A binder at this site on a MerR family transcriptional regulator from Enterobacterales faces a chemically mixed surface. Helices present aromatic and sulfur-containing side chains among charged ones, while a short loop exposes backbone groups and aspartates. The problem is to cover the nonpolar patches while providing partners for any polar groups that lose their water. The binder here is a nanobody, with both chains numbered sequentially. All structures are computed, and every statement about binding rests on a prediction for the interface rather than a measurement.

Target sequence: MRPSDLAKLTGVSNRVLRHYESKGLIRSRRLDNGYRDYDPKEAEKVKWVISLIKCGFSTRQIAELEKFSQISDMDDDRFIMCLEQHRNKLQALDTLIELLNERRNALAARIHSYE

Starting nanobody: QVQLVESGGGLVQAGDSLRLSCAASGLTIRGYIMGWFRQAPGREREFVASINSNGDATYGTDSVKGRFAISRDNAKNTMYLQMNSLKPEDTAVYYCAARNAFSYSGAYSYWGQGTQVTVSS

A model of the two together, with the target as the first chain:
């Protein structure tokens, strides 16, 4: 499919698709006329990438997670490793929430001091 | 070598129950979404049910929901399909399948040989 078709199907811009391609998360091929062409299966991968971006994963972290999606023999150790990457992201988000709460409370106190 | 082996099929009467089992070897089902599919003569293979690594079940159609219950036992490396209130239209070859729980693709990579379920009226 053409980039514009993939963008419509997945809800992202052509610029975002090129960004994901530059990070090695999706692949295209060139047609005889030089235009990009995407396998329709790339739409599943783009949607998967978007879901992880929404969770706060970087494109580099998503590339690491992709290695687990390609394993044909998922044993317990590999399962636990992939699960821990998700748990580590959750812990990082919890830490960020604490920091933002501290900042909010400091500002609230400063405002109160002028009232 | 990965093998998925179904068992528990057979000939039963309408209204009866059957429990299918899928025993896995060469893979550890904990890391897989496990699924049941069925194929009746002259029809395309259809999705019946799946169960993720956390034990959350998904059912294919309203006709099986409430009658069929998928479950998994990771310690025994086995998945089950409890089929209740069987109807003649449930007659099919039932296949178990597995796909990587972390894969972005919905395609199942491993398939069993199937077990026949026949429901007489």
């Amino acid at each position: 499919m053409r980039p514009s078709d993939l963008a419509k199907l997945t809800g992202v811009s052509n610029r975002v698709l090129r960004h994901y391609e530059s990070k090695g998360l999706i692949r295209s091929r060139r047609l005889d006329n030089g235009y990009r062409d995407y396998d329709p299966k790339e739409a599943e991968k783009v949607k998967w990438v978007i879901s992880l971006i929404k969770c706060g994963f970087s494109t580099r972290q998503i590339a690491e997670l992709e290695k687990f999606s390609q394993i044909s023999d998922m044993d317990d150790d590999r399962f636990i490793m992939c699960l821990e990457q998700h748990r580590n992201k959750l812990q990082a988000l919890d830490t960020l929430i604490e920091l933002l709460n501290e900042r909010r409370n400091a500002l609230a106190a400063r405002i109160h001091s002028y009232e | 070598q990965v093998q998925l082996v179904e068992s528990g099929g057979g000939l039963v009467q309408a209204g009866d129950s059957l429990r299918l089992s899928c025993a896995a070897s060469g893979l550890t089902i904990r890391g897989y979404i496990m699924g049941w599919f069925r194929q009746a003569p002259g029809r395309e293979r259809e999705f019946v049910a799946s169960i993720n690594s956390n034990g959350d079940a998904t059912y294919g159609t309203d006709s099986v929901k409430g009658r069929f219950a998928i479950s998994r036992d990771n310690a025994k490396n086995t998945m089950y399909l409890q089929m209740n209130s069987l109807k003649p239209e449930d007659t099919a070859v039932y296949y178990c399948a597995a796909r990587n729980a972390f894969s972005y693709s919905g395609a199942y990579s491993y398939w069993g040989q199937g077990t026949q379920v026949t429901v007489s009226s």

In the starting model, the binder's Phe102 and Tyr104, both in CDR3, lie against the target's helices, while its Tyr32, Asn100 and Tyr110 hydrogen bond to the target backbone between Phe68 and Met74. Each trial is compared with the parent, the best design up to that point.

## Trial 1: F102Y

With F102Y in CDR3, the binder's predicted affinity falls. The parent's Phe102 rests against the target's Met74, Phe79, Cys82 and His86, whereas the variant cannot be placed with confidence. Tyrosine adds only a hydroxyl, which may be crowded or poorly solvated in this largely nonpolar patch. The parent is retained.

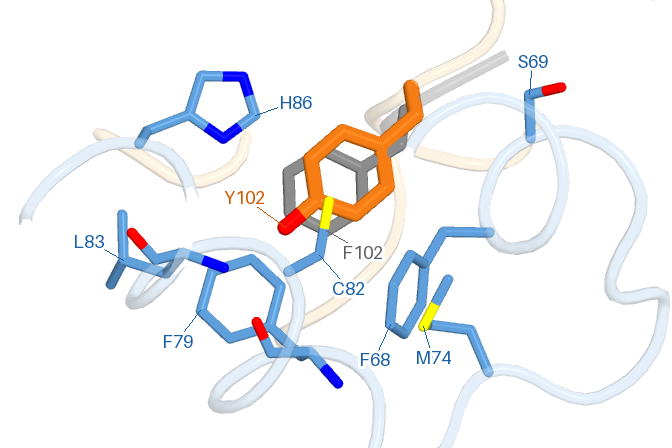
F102Y laid onto the parent's pose near the target's Met74, Phe79, Cys82 and His86, with the old side chain gray, the new one orange and target residues blue. Each close-up shows one of several predicted models, with close polar atoms joined by dashes; the discussion ignores those that don't recur across predictions.

## Trial 2: T28S and F102Y

The expectation is that T28S and F102Y together weaken binding. The binder's Thr28, in CDR1, only grazes the target's Met74 and Asp76, and the variant has no reliable pose. Since F102Y is unfavorable alone, it could account for the result, leaving the effect of T28S unknown. Neither is kept.

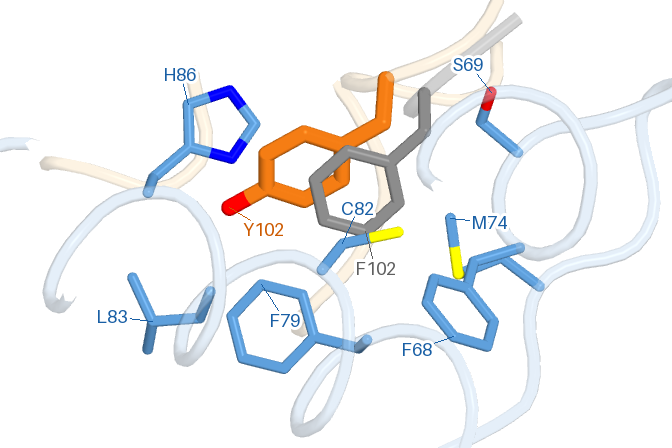
F102Y near the target's Met74, Phe79, Cys82 and His86.

## Trial 3: G106P

The G106P replacement in CDR3 is predicted to leave affinity about the same. Glycine scarcely reaches the target's Glu44, whereas proline rests against it. Elsewhere, the binder's Asn100 exchanges a backbone hydrogen bond to the target's Phe68 for one to Ser69, and the binder's Tyr32 loses its bond to the target's Ser72. Gains and losses may cancel, and the parent stays.

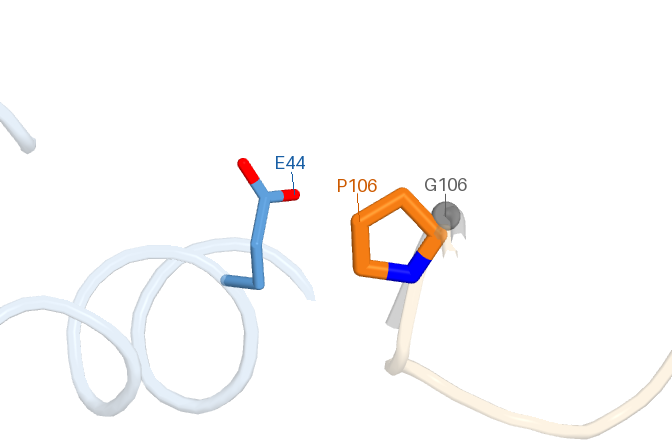
G106P beside the target's Glu44.

## Trial 4: G31Q

The modelled affinity of the G31Q variant comes out behind that of the parent. The binder's Gly31, in CDR1, lightly touches the target's Met74 and Phe79; with glutamine, the binding mode becomes uncertain. A long, flexible side chain may fit poorly so close to the target. Glycine is retained.

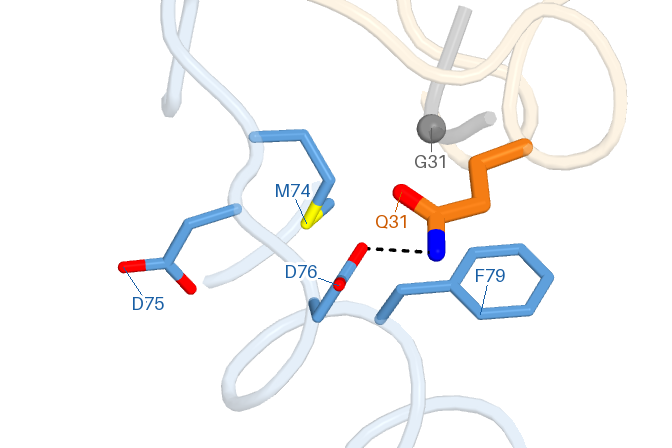
G31Q near the target's Met74, Asp75, Asp76 and Phe79.

## Trial 5: R99K

If R99K is introduced in CDR3, predicted binding improves. Neither arginine nor lysine contacts the target consistently, but the backbone of the binder's Gly106 gains a hydrogen bond to the target's Glu44. Lysine preserves the charge with a smaller end group and may let CDR3 settle differently, an indirect effect at most. The variant becomes the parent.

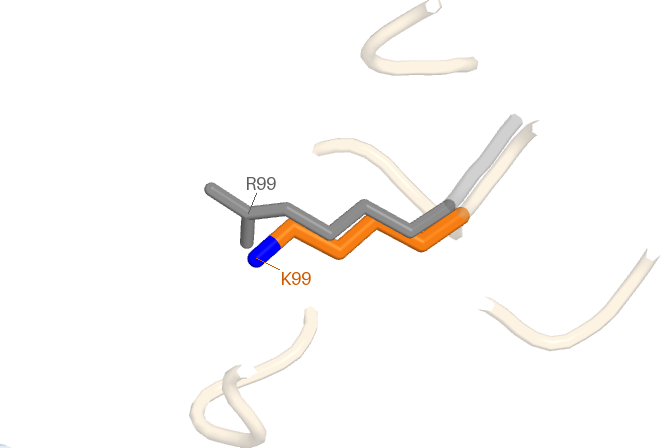
R99K, with no target residue close enough to be drawn.

## Trial 6: N100Y

Our model suggests that N100Y in CDR3 severely hinders recognition of the target. The binder's Asn100 hydrogen bonds to the backbone of the target's Phe68 and Ile71, and no dependable pose emerges with tyrosine. A compact amide can both donate and accept bonds close to a main chain, an arrangement that a bulky phenol probably cannot reproduce. Asparagine stays.

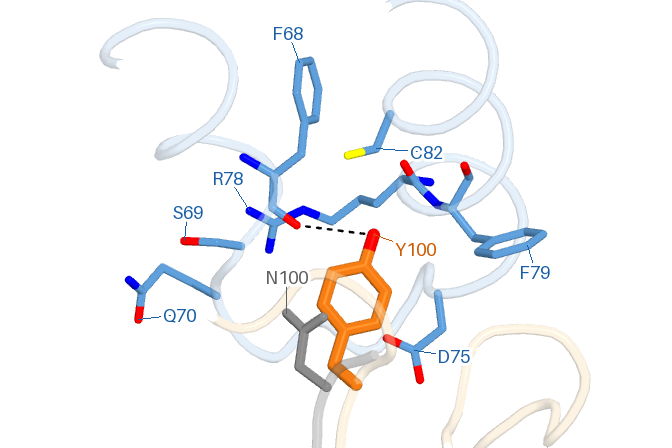
N100Y near the target's Phe68, Ser69, Gln70 and Phe79.

## Trial 7: G31F

The G31F replacement in CDR1 lowers the computed affinity. Where glycine made only glancing contact, phenylalanine covers the target's Met74, Asp75, Asp76 and Phe79. The binder's Tyr110 gains packing against the target's Ser72, but its Ser53 leaves the target's Phe79. As with glutamine, size may be the difficulty, and the ring also covers carboxylates without offering them a hydrogen bond. The replacement is dropped.

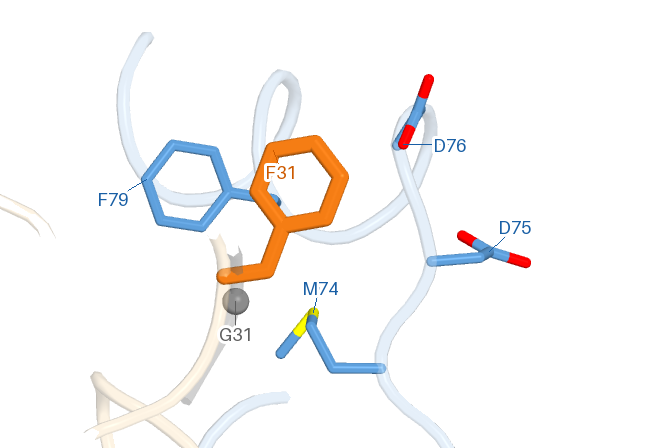
G31F against the target's Met74, Asp75, Asp76 and Phe79.

## Trial 8: S53D and F102L

Combining S53D in CDR2 with F102L in CDR3 is expected to weaken binding. In the parent, Ser53 meets the target's Phe79, and Phe102 meets the target's Met74, Phe79 and Cys82. The variant's placement is unresolved. Aspartate brings charge to a nonpolar surface and leucine gives up the flat aromatic face, so either could be responsible. Neither is carried forward.

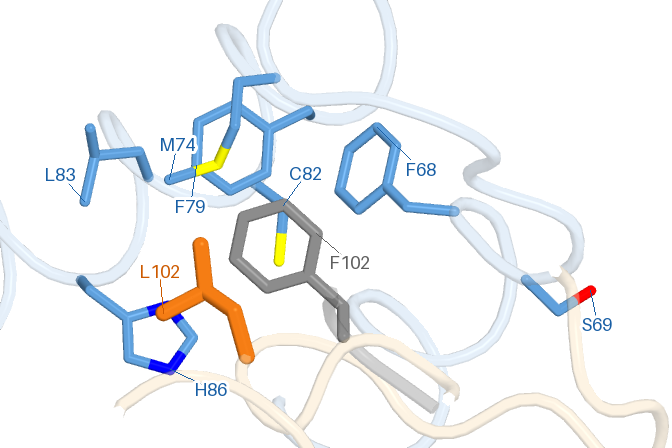
F102L near the target's Met74, Phe79, Cys82 and Leu83.

## Trial 9: S105H

The S105H replacement in CDR3 spares predicted affinity without improving it. Serine hardly touches the target's Glu44, while histidine hydrogen bonds to it. Among other shifts, the backbone of the binder's Phe102 gains a bond to the target's Gln70, and the binder's Tyr104 loses contact with the target's Ser69. The new bond to Glu44 may merely replace bonds to water. The parent stands.

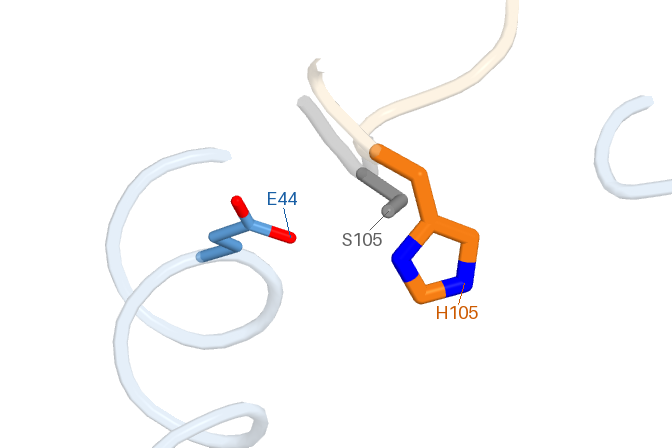
S105H beside the target's Glu44.

## Trial 10: R30W and S103Y

Set against the parent, the variant carrying R30W and S103Y falls far behind in predicted affinity. The parent's Arg30, in CDR1, forms a salt bridge with the target's Asp76, and its Ser103, in CDR3, brushes the target's Ser69. The variant adopts no convincing pose. Loss of the charge pair and crowding by either ring are plausible causes that cannot be separated here. Both replacements are discarded.

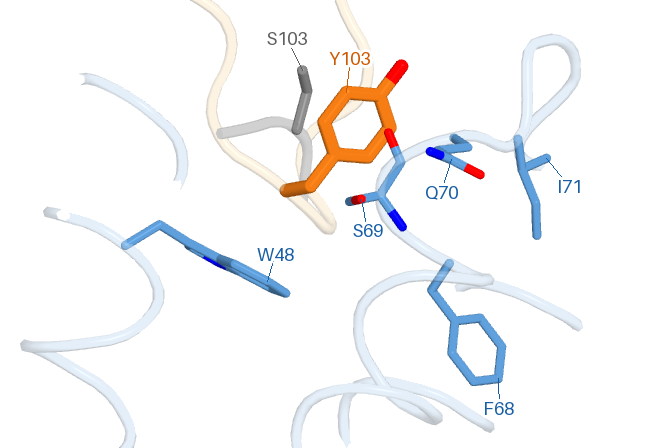
S103Y laid onto the parent's pose near the target's Trp48, Phe68, Ser69 and Gln70.

## Trial 11: S103E

If S103E is introduced in CDR3, the prediction is essentially no change in binding. Serine's faint contact with the target's Ser69 gives way to glutamate lying against Gln70. The binder's Phe102 gains the target's Leu83 but loses Met74, among other exchanges. Position 103 thus seems to accommodate a flexible, charged side chain without net benefit, and serine is kept.

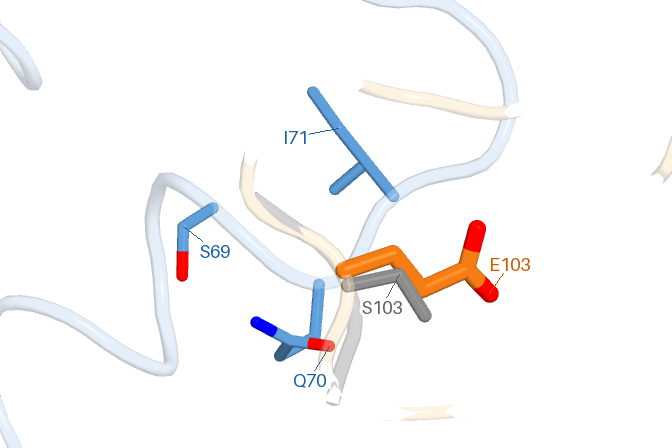
S103E near the target's Ser69, Gln70 and Ile71.

## Trial 12: G31A and A57S

Our model suggests that G31A and A57S together enhance recognition of the target. The binder's Ala31 now packs against the target's Met74 and Phe79, which glycine only skimmed, while position 57 in CDR2 makes no lasting contact as either residue. Nearby, the binder's Tyr32 trades its bond to the target's Ser72 backbone for one to Asp73. A methyl group may fill space that suits larger side chains poorly, although neither replacement is tested alone. Both enter the parent.

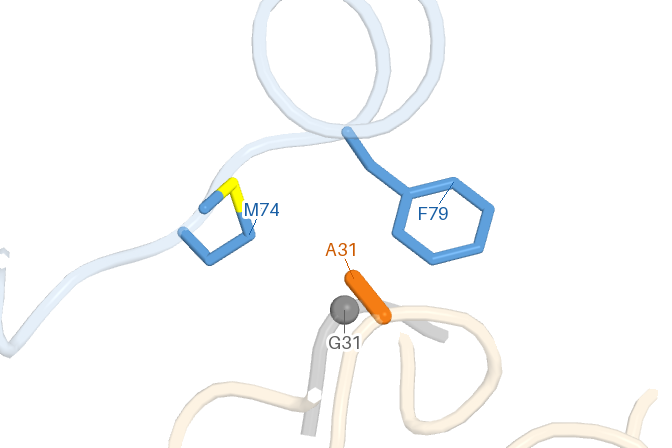
G31A against the target's Met74 and Phe79.

## Trial 13: S109N

When the binder is modified by S109N in CDR3, its predicted affinity holds steady. Asparagine sits against the target's Ser72, which serine scarcely reaches, and no other contact changes. This modest addition on a polar loop residue appears insufficient to matter, and the parent is unchanged.

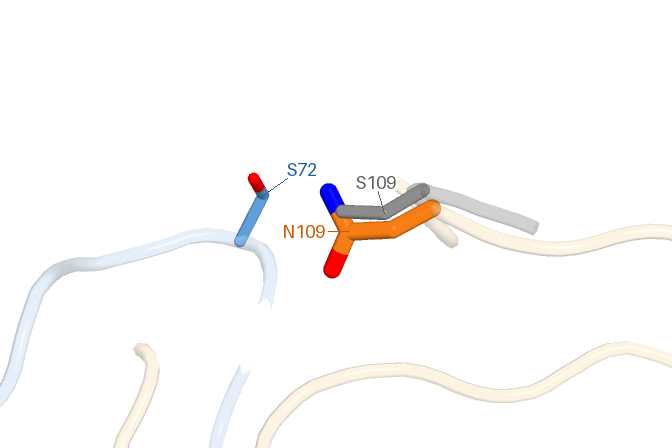
S109N beside the target's Ser72.

## Trial 14: A31N and S109N

The expectation is that A31N combined with S109N strengthens binding. The binder's Asn31 preserves alanine's packing against the target's Met74 and Phe79 and adds hydrogen bonds to the Met74 backbone and to Asp76. The binder's Asn109 both touches and hydrogen bonds to the target's Ser72. Elsewhere, the binder's Phe102 regains the target's Met74 while losing Ser69 and Gln70.

Because S109N alone is neutral on the same parent, the gain probably comes from A31N or from cooperation between the two. Asparagine carries the same amide as glutamine on a shorter arm, which may position it better for these partners. Both replacements are carried forward.

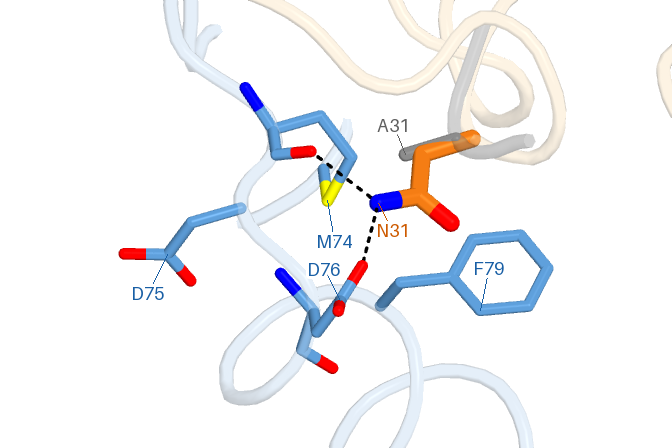
A31N among the target's Met74, Asp75, Asp76 and Phe79.

## Trial 15: A107S

The A107S replacement in CDR3 has no clear effect on computed affinity. Neither alanine nor serine engages the target steadily, so the added hydroxyl presumably finds no partner there. Alanine is retained.

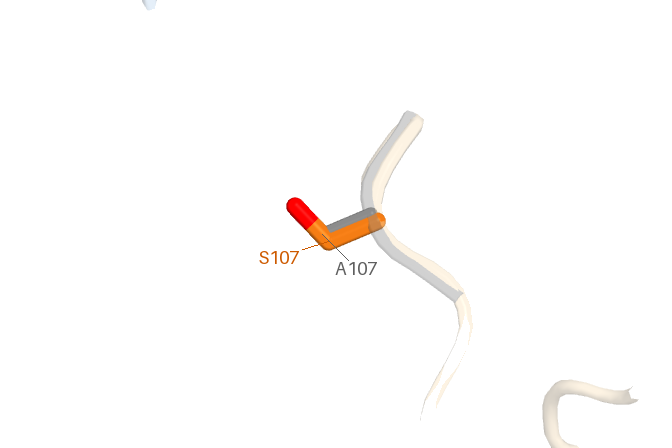
A107S, with no target residue close enough to be drawn.

## Trial 16: D56T and A107S

The variant with D56T and A107S comes out even with the parent in predicted affinity. The binder's position 56, in CDR2, has no persistent target contact before or after, and its Ser107 only brushes the target's Lys41. Both positions appear peripheral, and neither replacement is adopted.

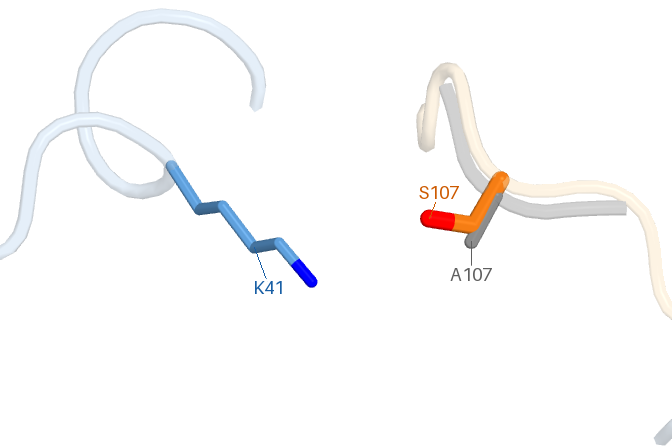
A107S near the target's Lys41.

## Trial 17: N54S

If N54S is introduced in CDR2, modelled binding remains much the same. Neither side chain holds a contact with the target, so exchanging one small polar group for another probably leaves the interface undisturbed. The parent is kept.

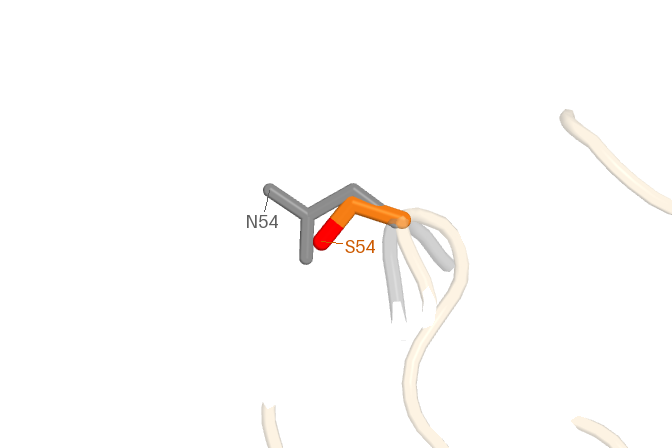
N54S, with no target residue close enough to be drawn.

## Trial 18: R30D and Y110G

Our model suggests that R30D with Y110G greatly hinders recognition of the target. In this parent, Arg30 in CDR1 only grazes the target's Phe79, while Tyr110 in CDR3 rests against the target's Ser72. The variant cannot be positioned reliably. Aspartate may be repelled by the target's nearby Asp76, and glycine removes a ring while loosening the backbone, but their contributions cannot be distinguished. Neither is kept.

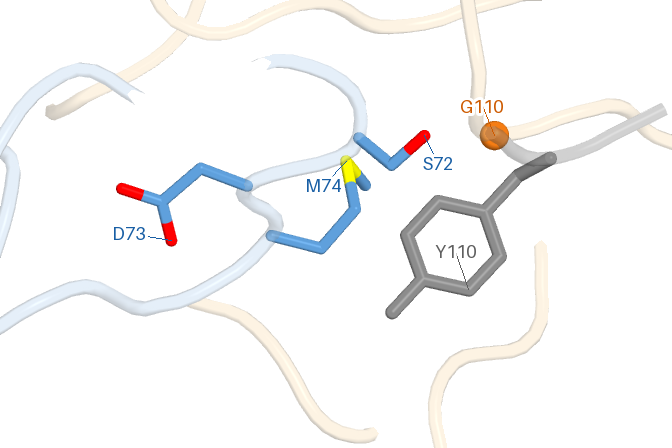
Y110G near the target's Ser72, Asp73 and Met74.

## What the target asks of a binder

The best design is that of trial 14, which differs from the start by G31N, A57S, R99K and S109N. It is predicted to bind far better than the starting nanobody, with a confidently modelled interface.

Final nanobody: QVQLVESGGGLVQAGDSLRLSCAASGLTIRNYIMGWFRQAPGREREFVASINSNGDSTYGTDSVKGRFAISRDNAKNTMYLQMNSLKPEDTAVYYCAAKNAFSYSGAYNYWGQGTQVTVSS

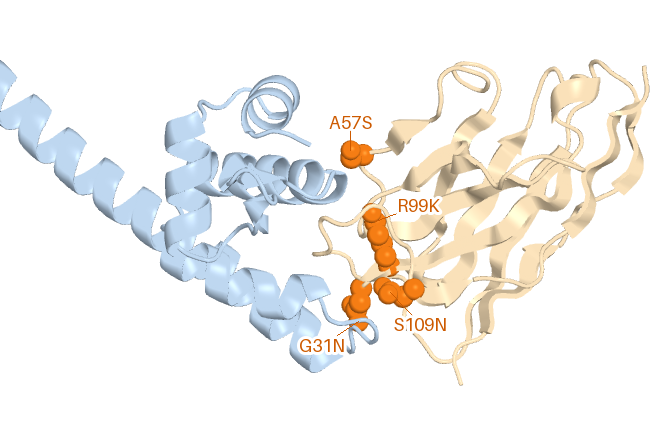
The final complex, with the target pale blue, the binder pale orange and the side chains that differ from the start shown as orange spheres.

The predictions favor a nonpolar center bordered by compact hydrogen-bonding groups. The binder's Phe102 supplies an unsubstituted ring to the target's Met74, Phe79, Cys82, Leu83 and His86, with the binder's Ala101 also against Phe79. The binder's Tyr104 covers the target's Lys45, Trp48 and Ser69, although no alternative is tested there.

Short amides suit the border. The binder's Asn100 bonds to the target backbone at Phe68, Ser69 and Ile71, and its Asn31 engages the target's Met74 and Asp76 while touching Phe79. The binder's Tyr32 also bonds to the Met74 backbone, and its Asn109 and Tyr110 meet the target's Ser72. Lysine is preferred to arginine at binder position 99, apparently for indirect reasons.

The predictions disfavor tyrosine at binder positions 100 and 102, and glutamine or phenylalanine at 31. Arg30 and Tyr110 are prudent to preserve, though the evidence comes only from paired replacements. Added contacts from positions 103, 105 and 106 bring no clear predicted gain, so the models favor a close chemical fit around the target's Met74 and Phe79 over contact for its own sake.